Student: The target is the probable endolytic peptidoglycan transglycosylase RlpA from a Marinimicrobia bacterium: MVYKGISSYYGPKFHGKLTANGEIFDMYGVTAAHKEFPFNTVTRVTNENNGKSLIIRINDRGPYVGDRILDCSFGAAKKLGFVSEGTAPVKIEILEWGDGEYMHHD

The starting binder is this nanobody, with each chain numbered sequentially: EVQLQESGGGLVQAGGSLRLSCAASGSISSNSMMGWYRQAPGKQREVVAVIFSSGTANYVDSVKGRFTISRDNAKNTVYLQMNSLKPEDTAVYYCNVRDVDYPGGQEWGKGTLVTVSS

Backbone model:
Amino acid sequence: MVYKGISSYYGPKFHGKLTANGEIFDMYGVTAAHKEFPFNTVTRVTNENNGKSLIIRINDRGPYVGDRILDCSFGAAKKLGFVSEGTAPVKIEILEWGDGEYMHHD
Amino acid sequence: EVQLQESGGGLVQAGGSLRLSCAASGSISSNSMMGWYRQAPGKQREVVAVIFSSGTANYVDSVKGRFTISRDNAKNTVYLQMNSLKPEDTAVYYCNVRDVDYPGGQEWGKGTLVTVSS
């Protein structure tokens, strides 16, 4: 199952504060915010400008401003190669819906 | 505690339509994801469509343009309108609900059989 849209990133203002699921936000880690995905959803995110991909876990809520679909940690945006641009078009592939209650393959 | 019951399955000719319903008994979270999954004989269960309490929906590519998921939050019911049915859509269809903000609490329906004959 696939979603597409624009991703931004966030970091210094929120570093060390609690995410919406109660984790301490590490801007250098590999996490992201989404408005509606169950917490701990595992995704493969691809920067459609450069083809880089990264496995990213959803642990936060947002973004709520603009038409963006995803707000990556700074660390995730660095690995996806869009820090200097600030945003990127992304493809989000759902690998597993969050919290371990997702359907088993058998 | 939530229990899910699917209805609307049956035998239909290729090109036909069916509408599945799934009603939740009990309380579900105001912030939930509901969905339809299917399991064909000899295959693993796969996602078909999901819908959030906001009404935002998404589909697996093989059903886009043919299937429509919808939900009635007041009735705690999710629907799957299946049009232009194909033999490869033959499966047991399962309803699912989960809270998007809290761990645990996922529930499955018992399934309803859809058979599409050529």

Tutor: All structures here are predicted, and the binding outcomes are computed from them rather than measured.

Student: Assume D99G/G104Y is introduced into the binder. Is binding predicted to drop?

Tutor: No, it's predicted to rise, and this becomes the running best. In CDR3, G104 only grazes target D99, whereas Y104 packs against target F39 and Y102. Binder position 99 trades a faint contact with target P38 for one with target G100. The pose shifts: binder G105 gains a backbone hydrogen bond with target G100, while binder V100 and D101 lose their contacts with the target's P38–F39 stretch. The aromatic packing is a plausible source of the gain, but the mutations arrive together, so neither gets sole credit.

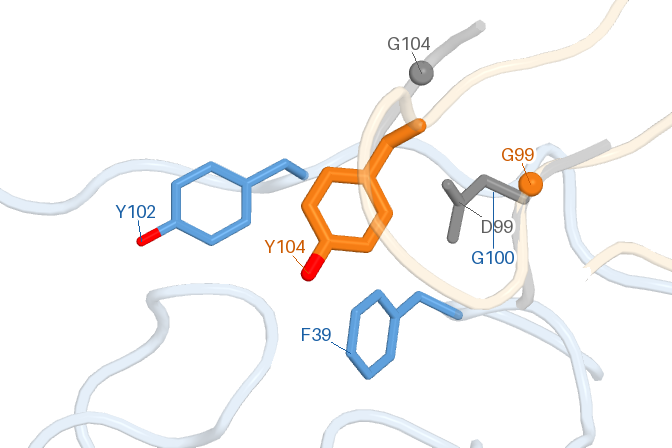
D99G/G104Y near target F39, G100 and Y102, with the old binder laid onto the new pose, old side chains gray, new ones orange and target residues blue. Dashes in these pictures mark polar contacts in a single prediction; the text follows the consensus of the predictions, so the two can differ.

Student: Is the V100T variant worth pursuing for binding?

Tutor: No, it's predicted to bind worse than the running best. This CDR3 residue keeps its backbone hydrogen bond to target R61, but its packing moves from target E36 to P38. Binder D101 also regains a salt bridge with R61. Threonine replaces a methyl with a hydroxyl, so the site may prefer a nonpolar group.

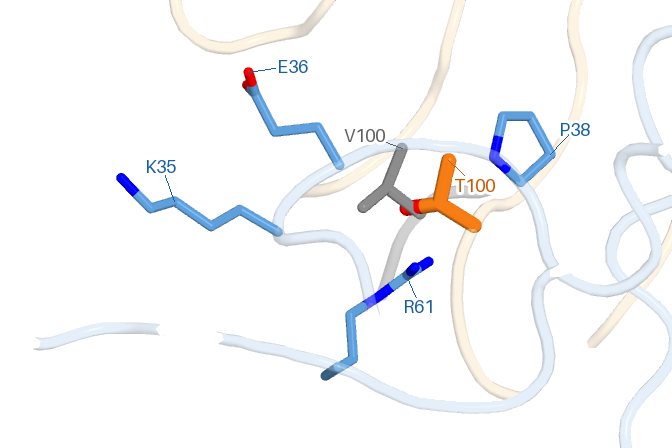
V100T beside target K35, E36, P38 and R61.

Student: Is binding lower or higher after Q106K?

Tutor: Lower, by prediction. Q106 in CDR3 lightly touches target D99, so lysine might seem a natural partner for that acid. But the variant has no reliable pose, and the contacts don't explain the loss.

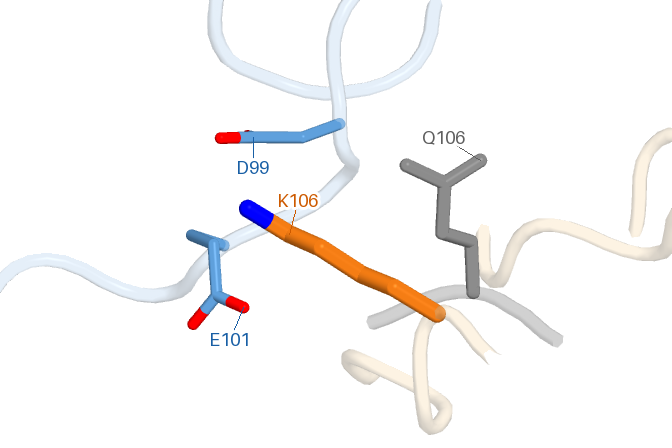
Q106K laid onto the earlier design's pose, near target D99 and E101.

Student: Suppose G105L is introduced. Is binding predicted to drop?

Tutor: Yes, it's predicted to drop. G105 in CDR3 hydrogen-bonds to target G100, backbone to backbone, and the leucine design can't be placed with confidence. Such a close approach may depend on glycine's small size or its unusual range of backbone angles.

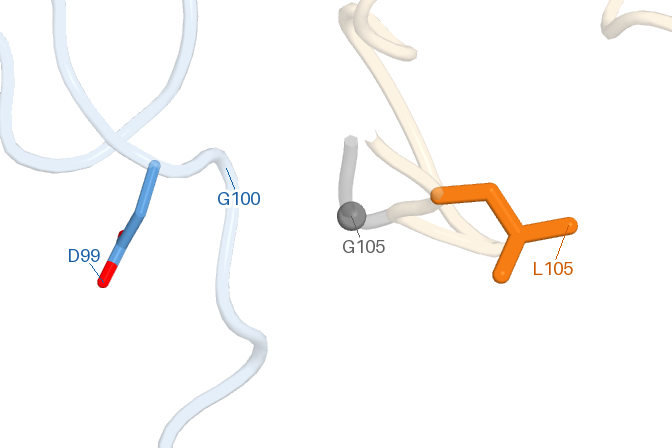
G105L with target D99 and G100.

Student: Is V50I worth pursuing?

Tutor: No, its predicted binding is far worse. V50 in CDR2 sits against target M1 and W97. Isoleucine is also hydrophobic and only one carbon larger, yet no dependable pose emerges. The space may be too snug for it.

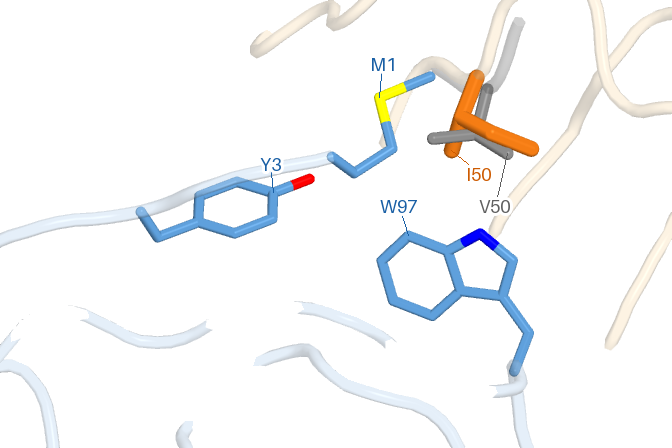
V50I among target M1, Y3 and W97.

Student: Does G105Q leave binding lower or higher?

Tutor: Predicted binding is lower. The CDR3 backbone bond to target G100 disappears, and glutamine finds no lasting contact. Binder V100, D101 and Y104 pick up contacts with target P38, R61 and G100 respectively, but these apparently don't replace what glycine allows.

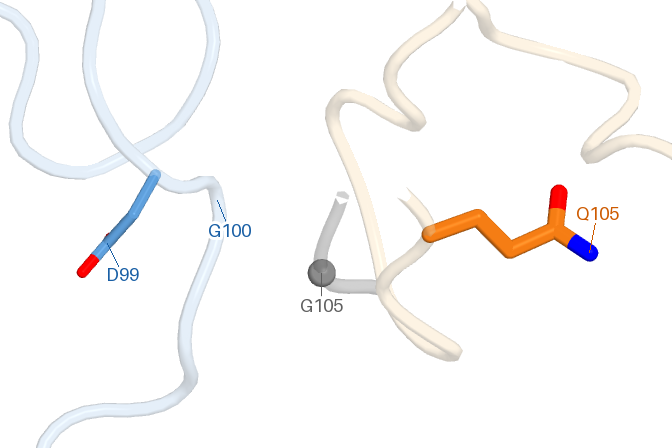
G105Q near target D99 and G100.

Student: And if G105D is introduced, is binding expected to fall?

Tutor: Yes, it's expected to fall sharply, and the pose becomes uncertain. Besides perhaps disturbing the backbone bond to target G100, aspartate would bring negative charge toward target D99 and E101. Repulsion could explain why it fares worse than leucine or glutamine.

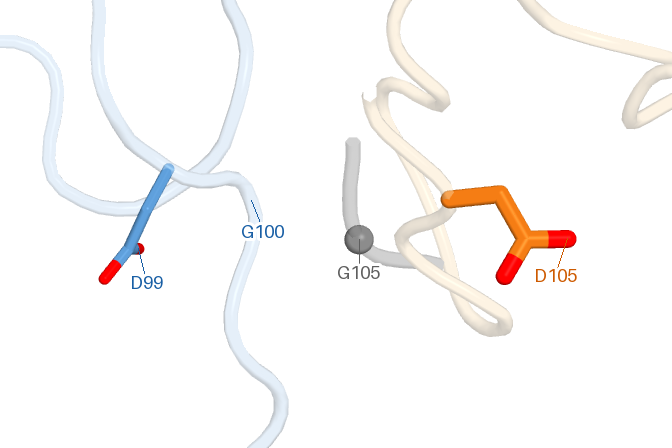
G105D alongside target D99 and G100.

Student: Is the V50L/G99T design worth taking further?

Tutor: No, it's predicted to bind worse. L50 in CDR2 still packs against target M1 and W97, while T99 in CDR3 brushes target P38 instead of G100. Elsewhere the binder gains contacts with target Y3, P38 and R61, but its Y104 leaves target F39 and Y102, and its R98 loses a hydrogen bond to target W97. The lost aromatic packing may matter, though the blame can't be assigned to either mutation.

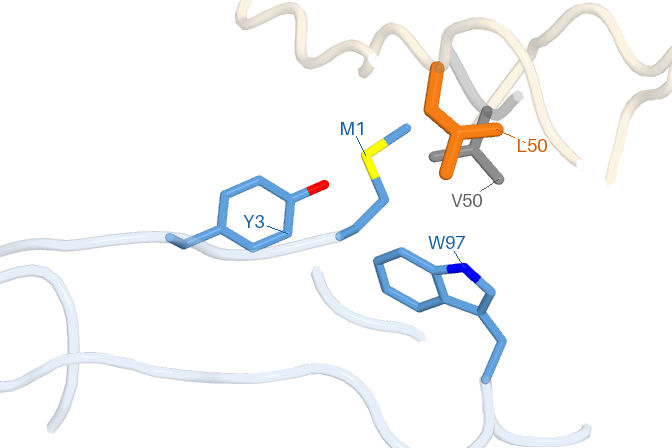
V50L with target M1, Y3 and W97.

Student: Is binding lower or higher after F52L/N58G?

Tutor: Lower, as modelled. Both lie in CDR2. L52 keeps phenylalanine's contacts with target E36 and F37 but misses W97. N58 packs against target M1 and Y3 and hydrogen-bonds to the backbone of target V2, whereas glycine only skims M1 and Y3. New contacts from binder S54 to target E36 and binder T56 to target Y3 seem too little to offset the smaller side chains.

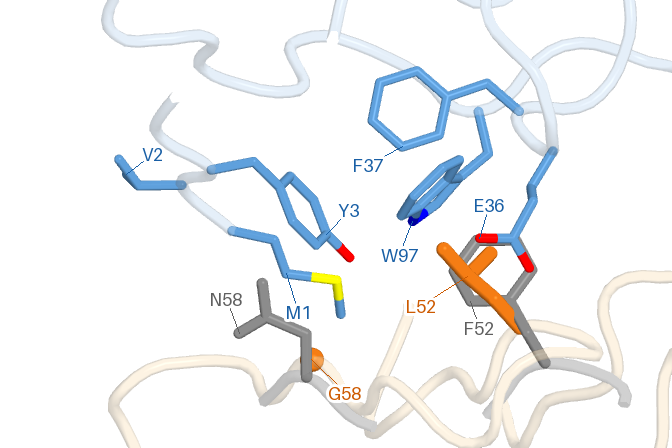
F52L/N58G with target M1, V2, Y3, E36, F37 and W97.

Student: Assume R98I is introduced. Is binding predicted to drop?

Tutor: No, it's predicted to rise, so R98I joins D99G/G104Y in the running best. This CDR3 arginine rests on target P38 and hydrogen-bonds to the backbones of target W97 and G98. Isoleucine keeps only the P38 contact. A compact hydrophobic side chain may suit the proline ring, while arginine's bonds may not repay the cost of immobilizing it and stripping away its water.

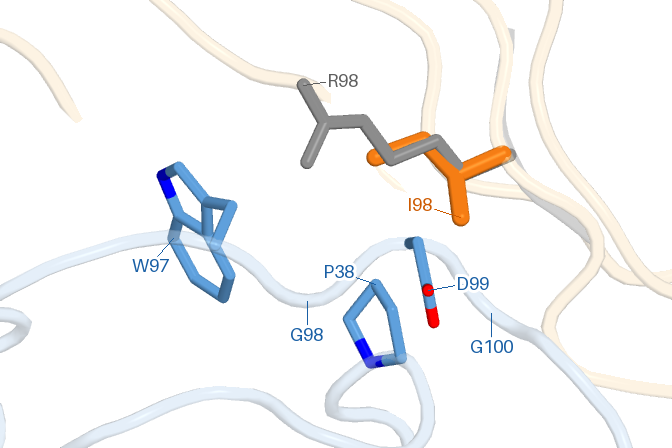
R98I beside target P38, W97, G98, D99 and G100.

Student: Is N58L worth pursuing on that design?

Tutor: No, it's computed to bind worse. In CDR2, leucine keeps the contact with target M1 and reaches W97, but gives up target Y3 and the hydrogen bond to the V2 backbone. Asparagine's amide probably helps position the target's N-terminal segment in a way a hydrocarbon cannot.

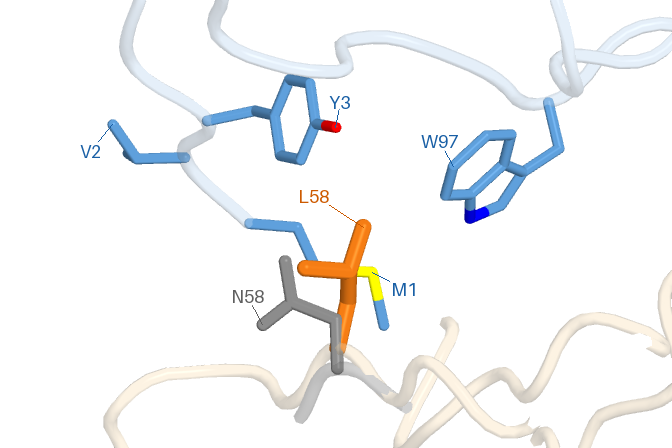
N58L near target M1, V2, Y3 and W97.

Student: Is binding lower or higher with Y104P?

Tutor: Much lower in the prediction, with no trustworthy pose. Proline removes the CDR3 aromatic ring that lies against target F39 and Y102, and it constrains the backbone right beside binder G105. Either effect could be responsible.

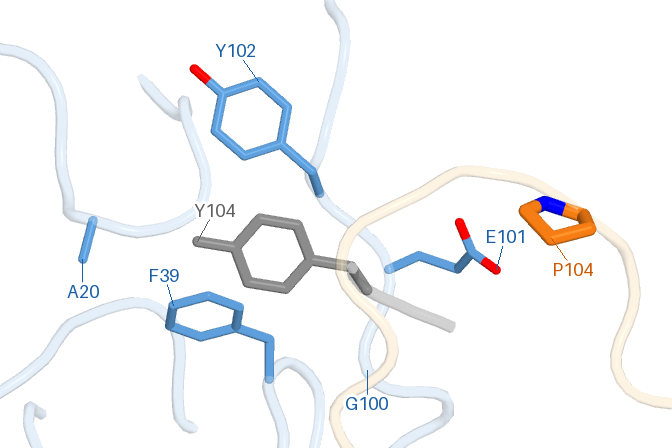
Y104P laid onto the earlier design's pose, with target A20, F39, G100, E101 and Y102.

Student: Suppose G99M is introduced. Does predicted binding drop?

Tutor: Yes, it's predicted to drop. Glycine and methionine both make only glancing contact with target G100, so the contacts don't explain it. Glycine may help CDR3 adopt its shape.

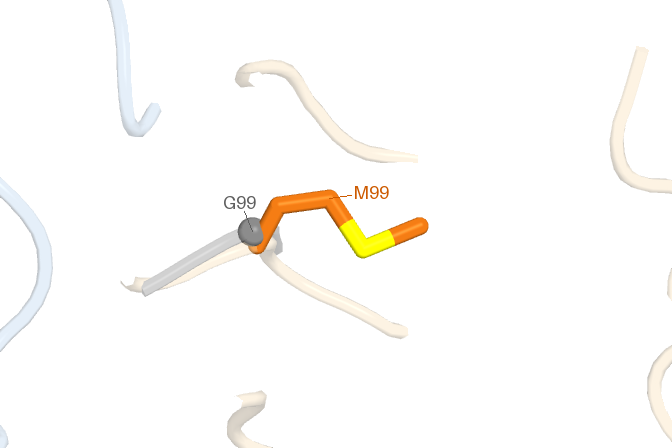
G99M, with no target residue close enough to be drawn.

Student: Is the D101E variant worth pursuing?

Tutor: Not for binding; the prediction is essentially unchanged, and the running best keeps D101. This CDR3 aspartate only grazes target R61, and glutamate has no consistent partner, although binder Q106 gains a backbone hydrogen bond with target D99. A peripheral position plausibly tolerates a swap that preserves charge.

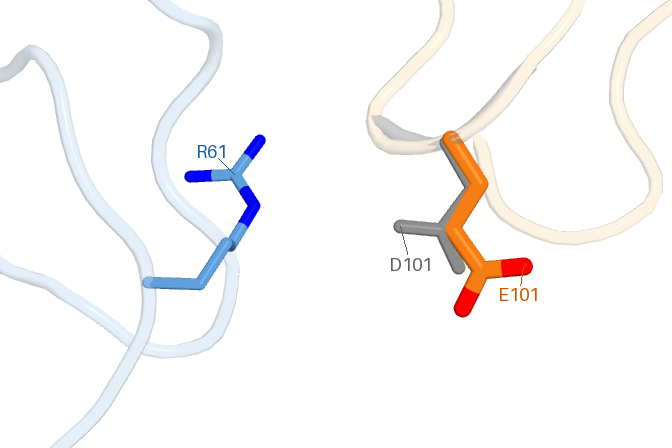
D101E with target R61.

Student: Is binding lower or higher after N58L/D101W?

Tutor: Predicted binding is far lower, and the binder's placement is unclear. In CDR2 it loses the amide that bonds to target V2, and in CDR3 a bulky ring replaces the acid near target R61. N58L alone costs less, which suggests tryptophan adds to the harm in this combination.

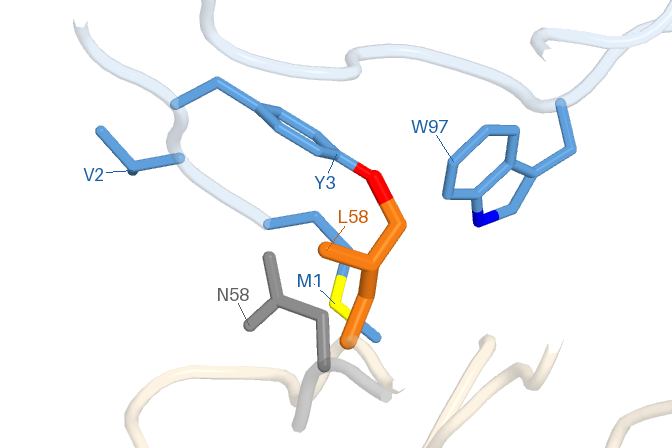
N58L beside target M1, V2, Y3 and W97.

Student: Assume S54G is introduced. Is binding expected to drop?

Tutor: No, it's expected to rise, and S54G is carried into the running best. S54 in CDR2 hydrogen-bonds to target E36, while glycine makes no persistent contact, so the contacts don't account for the gain. Perhaps glycine lets the loop turn with less strain.

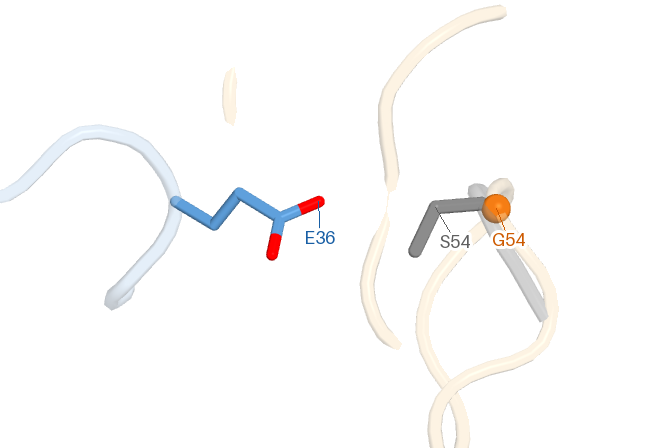
S54G near target E36.

Student: Is V100Y worth taking further?

Tutor: No, it's predicted to bind far worse. V100 in CDR3 lies against target E36, with its backbone bonded to target R61, and the tyrosine design has no convincing pose. Together with the threonine result, this suggests a site suited to something both small and nonpolar.

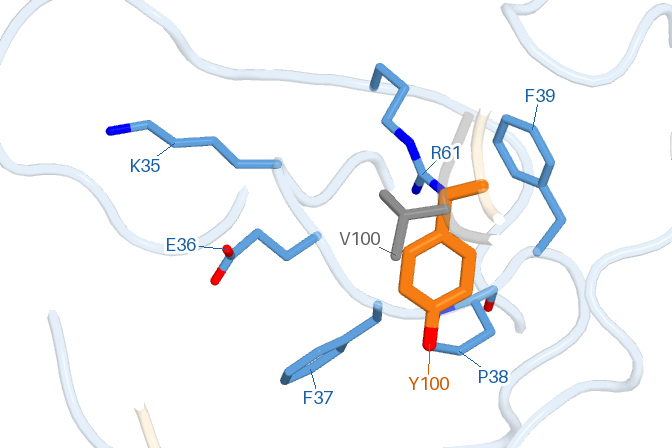
V100Y laid onto the earlier design's pose, among target K35, E36, F37, P38, F39 and R61.

Student: Is binding lower or higher after N58K/D101K?

Tutor: Far lower, as computed, with no well-defined pose. K58 in CDR2 replaces the asparagine fitted against target M1, V2 and Y3. D101 in CDR3 has no stable contact in the running best, but lysine there might be repelled by target R61. The two effects can't be separated.

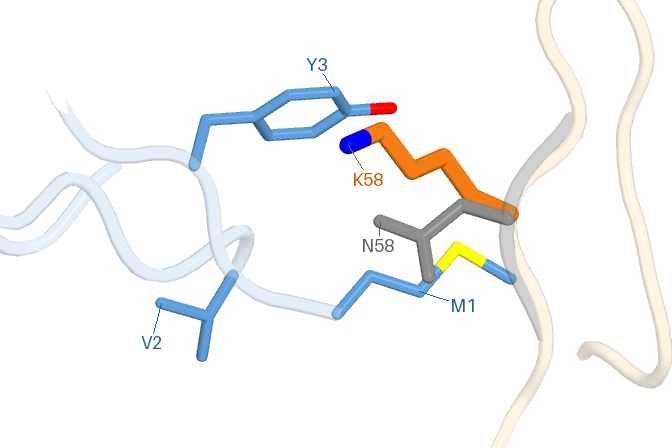
N58K laid onto the earlier design's pose, next to target M1, V2 and Y3.

Student: Which design comes out best overall?

Tutor: The one carrying S54G/R98I/D99G/G104Y. It is predicted to bind far better than the start, with moderate confidence in the modelled interface. Its sequence is: EVQLQESGGGLVQAGGSLRLSCAASGSISSNSMMGWYRQAPGKQREVVAVIFSGGTANYVDSVKGRFTISRDNAKNTVYLQMNSLKPEDTAVYYCNVIGVDYPYGQEWGKGTLVTVSS

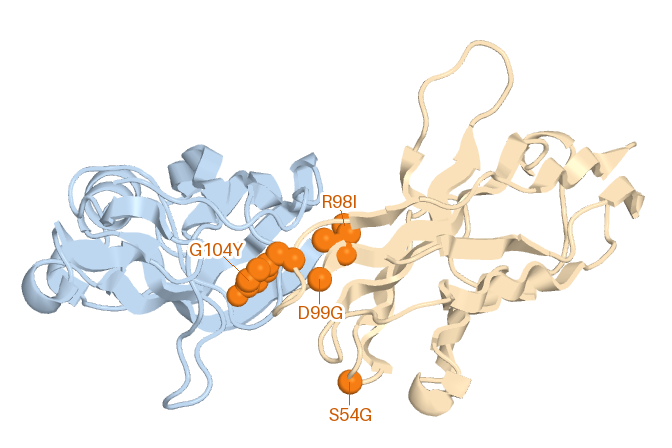
The whole final complex, with the target pale blue, the binder pale orange and side chains that differ from the start as orange spheres.

Student: So what does this target want from a binder?

Tutor: The predictions favor a closely fitted hydrophobic surface. Binder V47 and V50 cover target M1; binder M33, V50 and F52 meet target W97; and binder M33 and I98 rest on target P38, with isoleucine preferred to arginine at 98. Beside that patch, they favor asparagine at binder 58, bonded to the target's V2 backbone.

In CDR3, they favor a small nonpolar valine at 100 against target E36, an aromatic tyrosine at 104 against target F39 and Y102, glycine at 105 for the backbone bond to target G100, and glutamine over lysine at 106 against target D99. Glycine is also preferred at binder 54 and 99, possibly for loop shape.

They disfavor enlarging binder V50 or V100, adding side chains at 99 or 105, especially an acid at 105, putting proline at 104, and replacing N58. An individual hydrogen bond or salt bridge is a poor guide here: predicted binding improves when binder S54 and R98 give up their hydrogen bonds, and the designs that restore the salt bridge from binder D101 to target R61 all fare worse.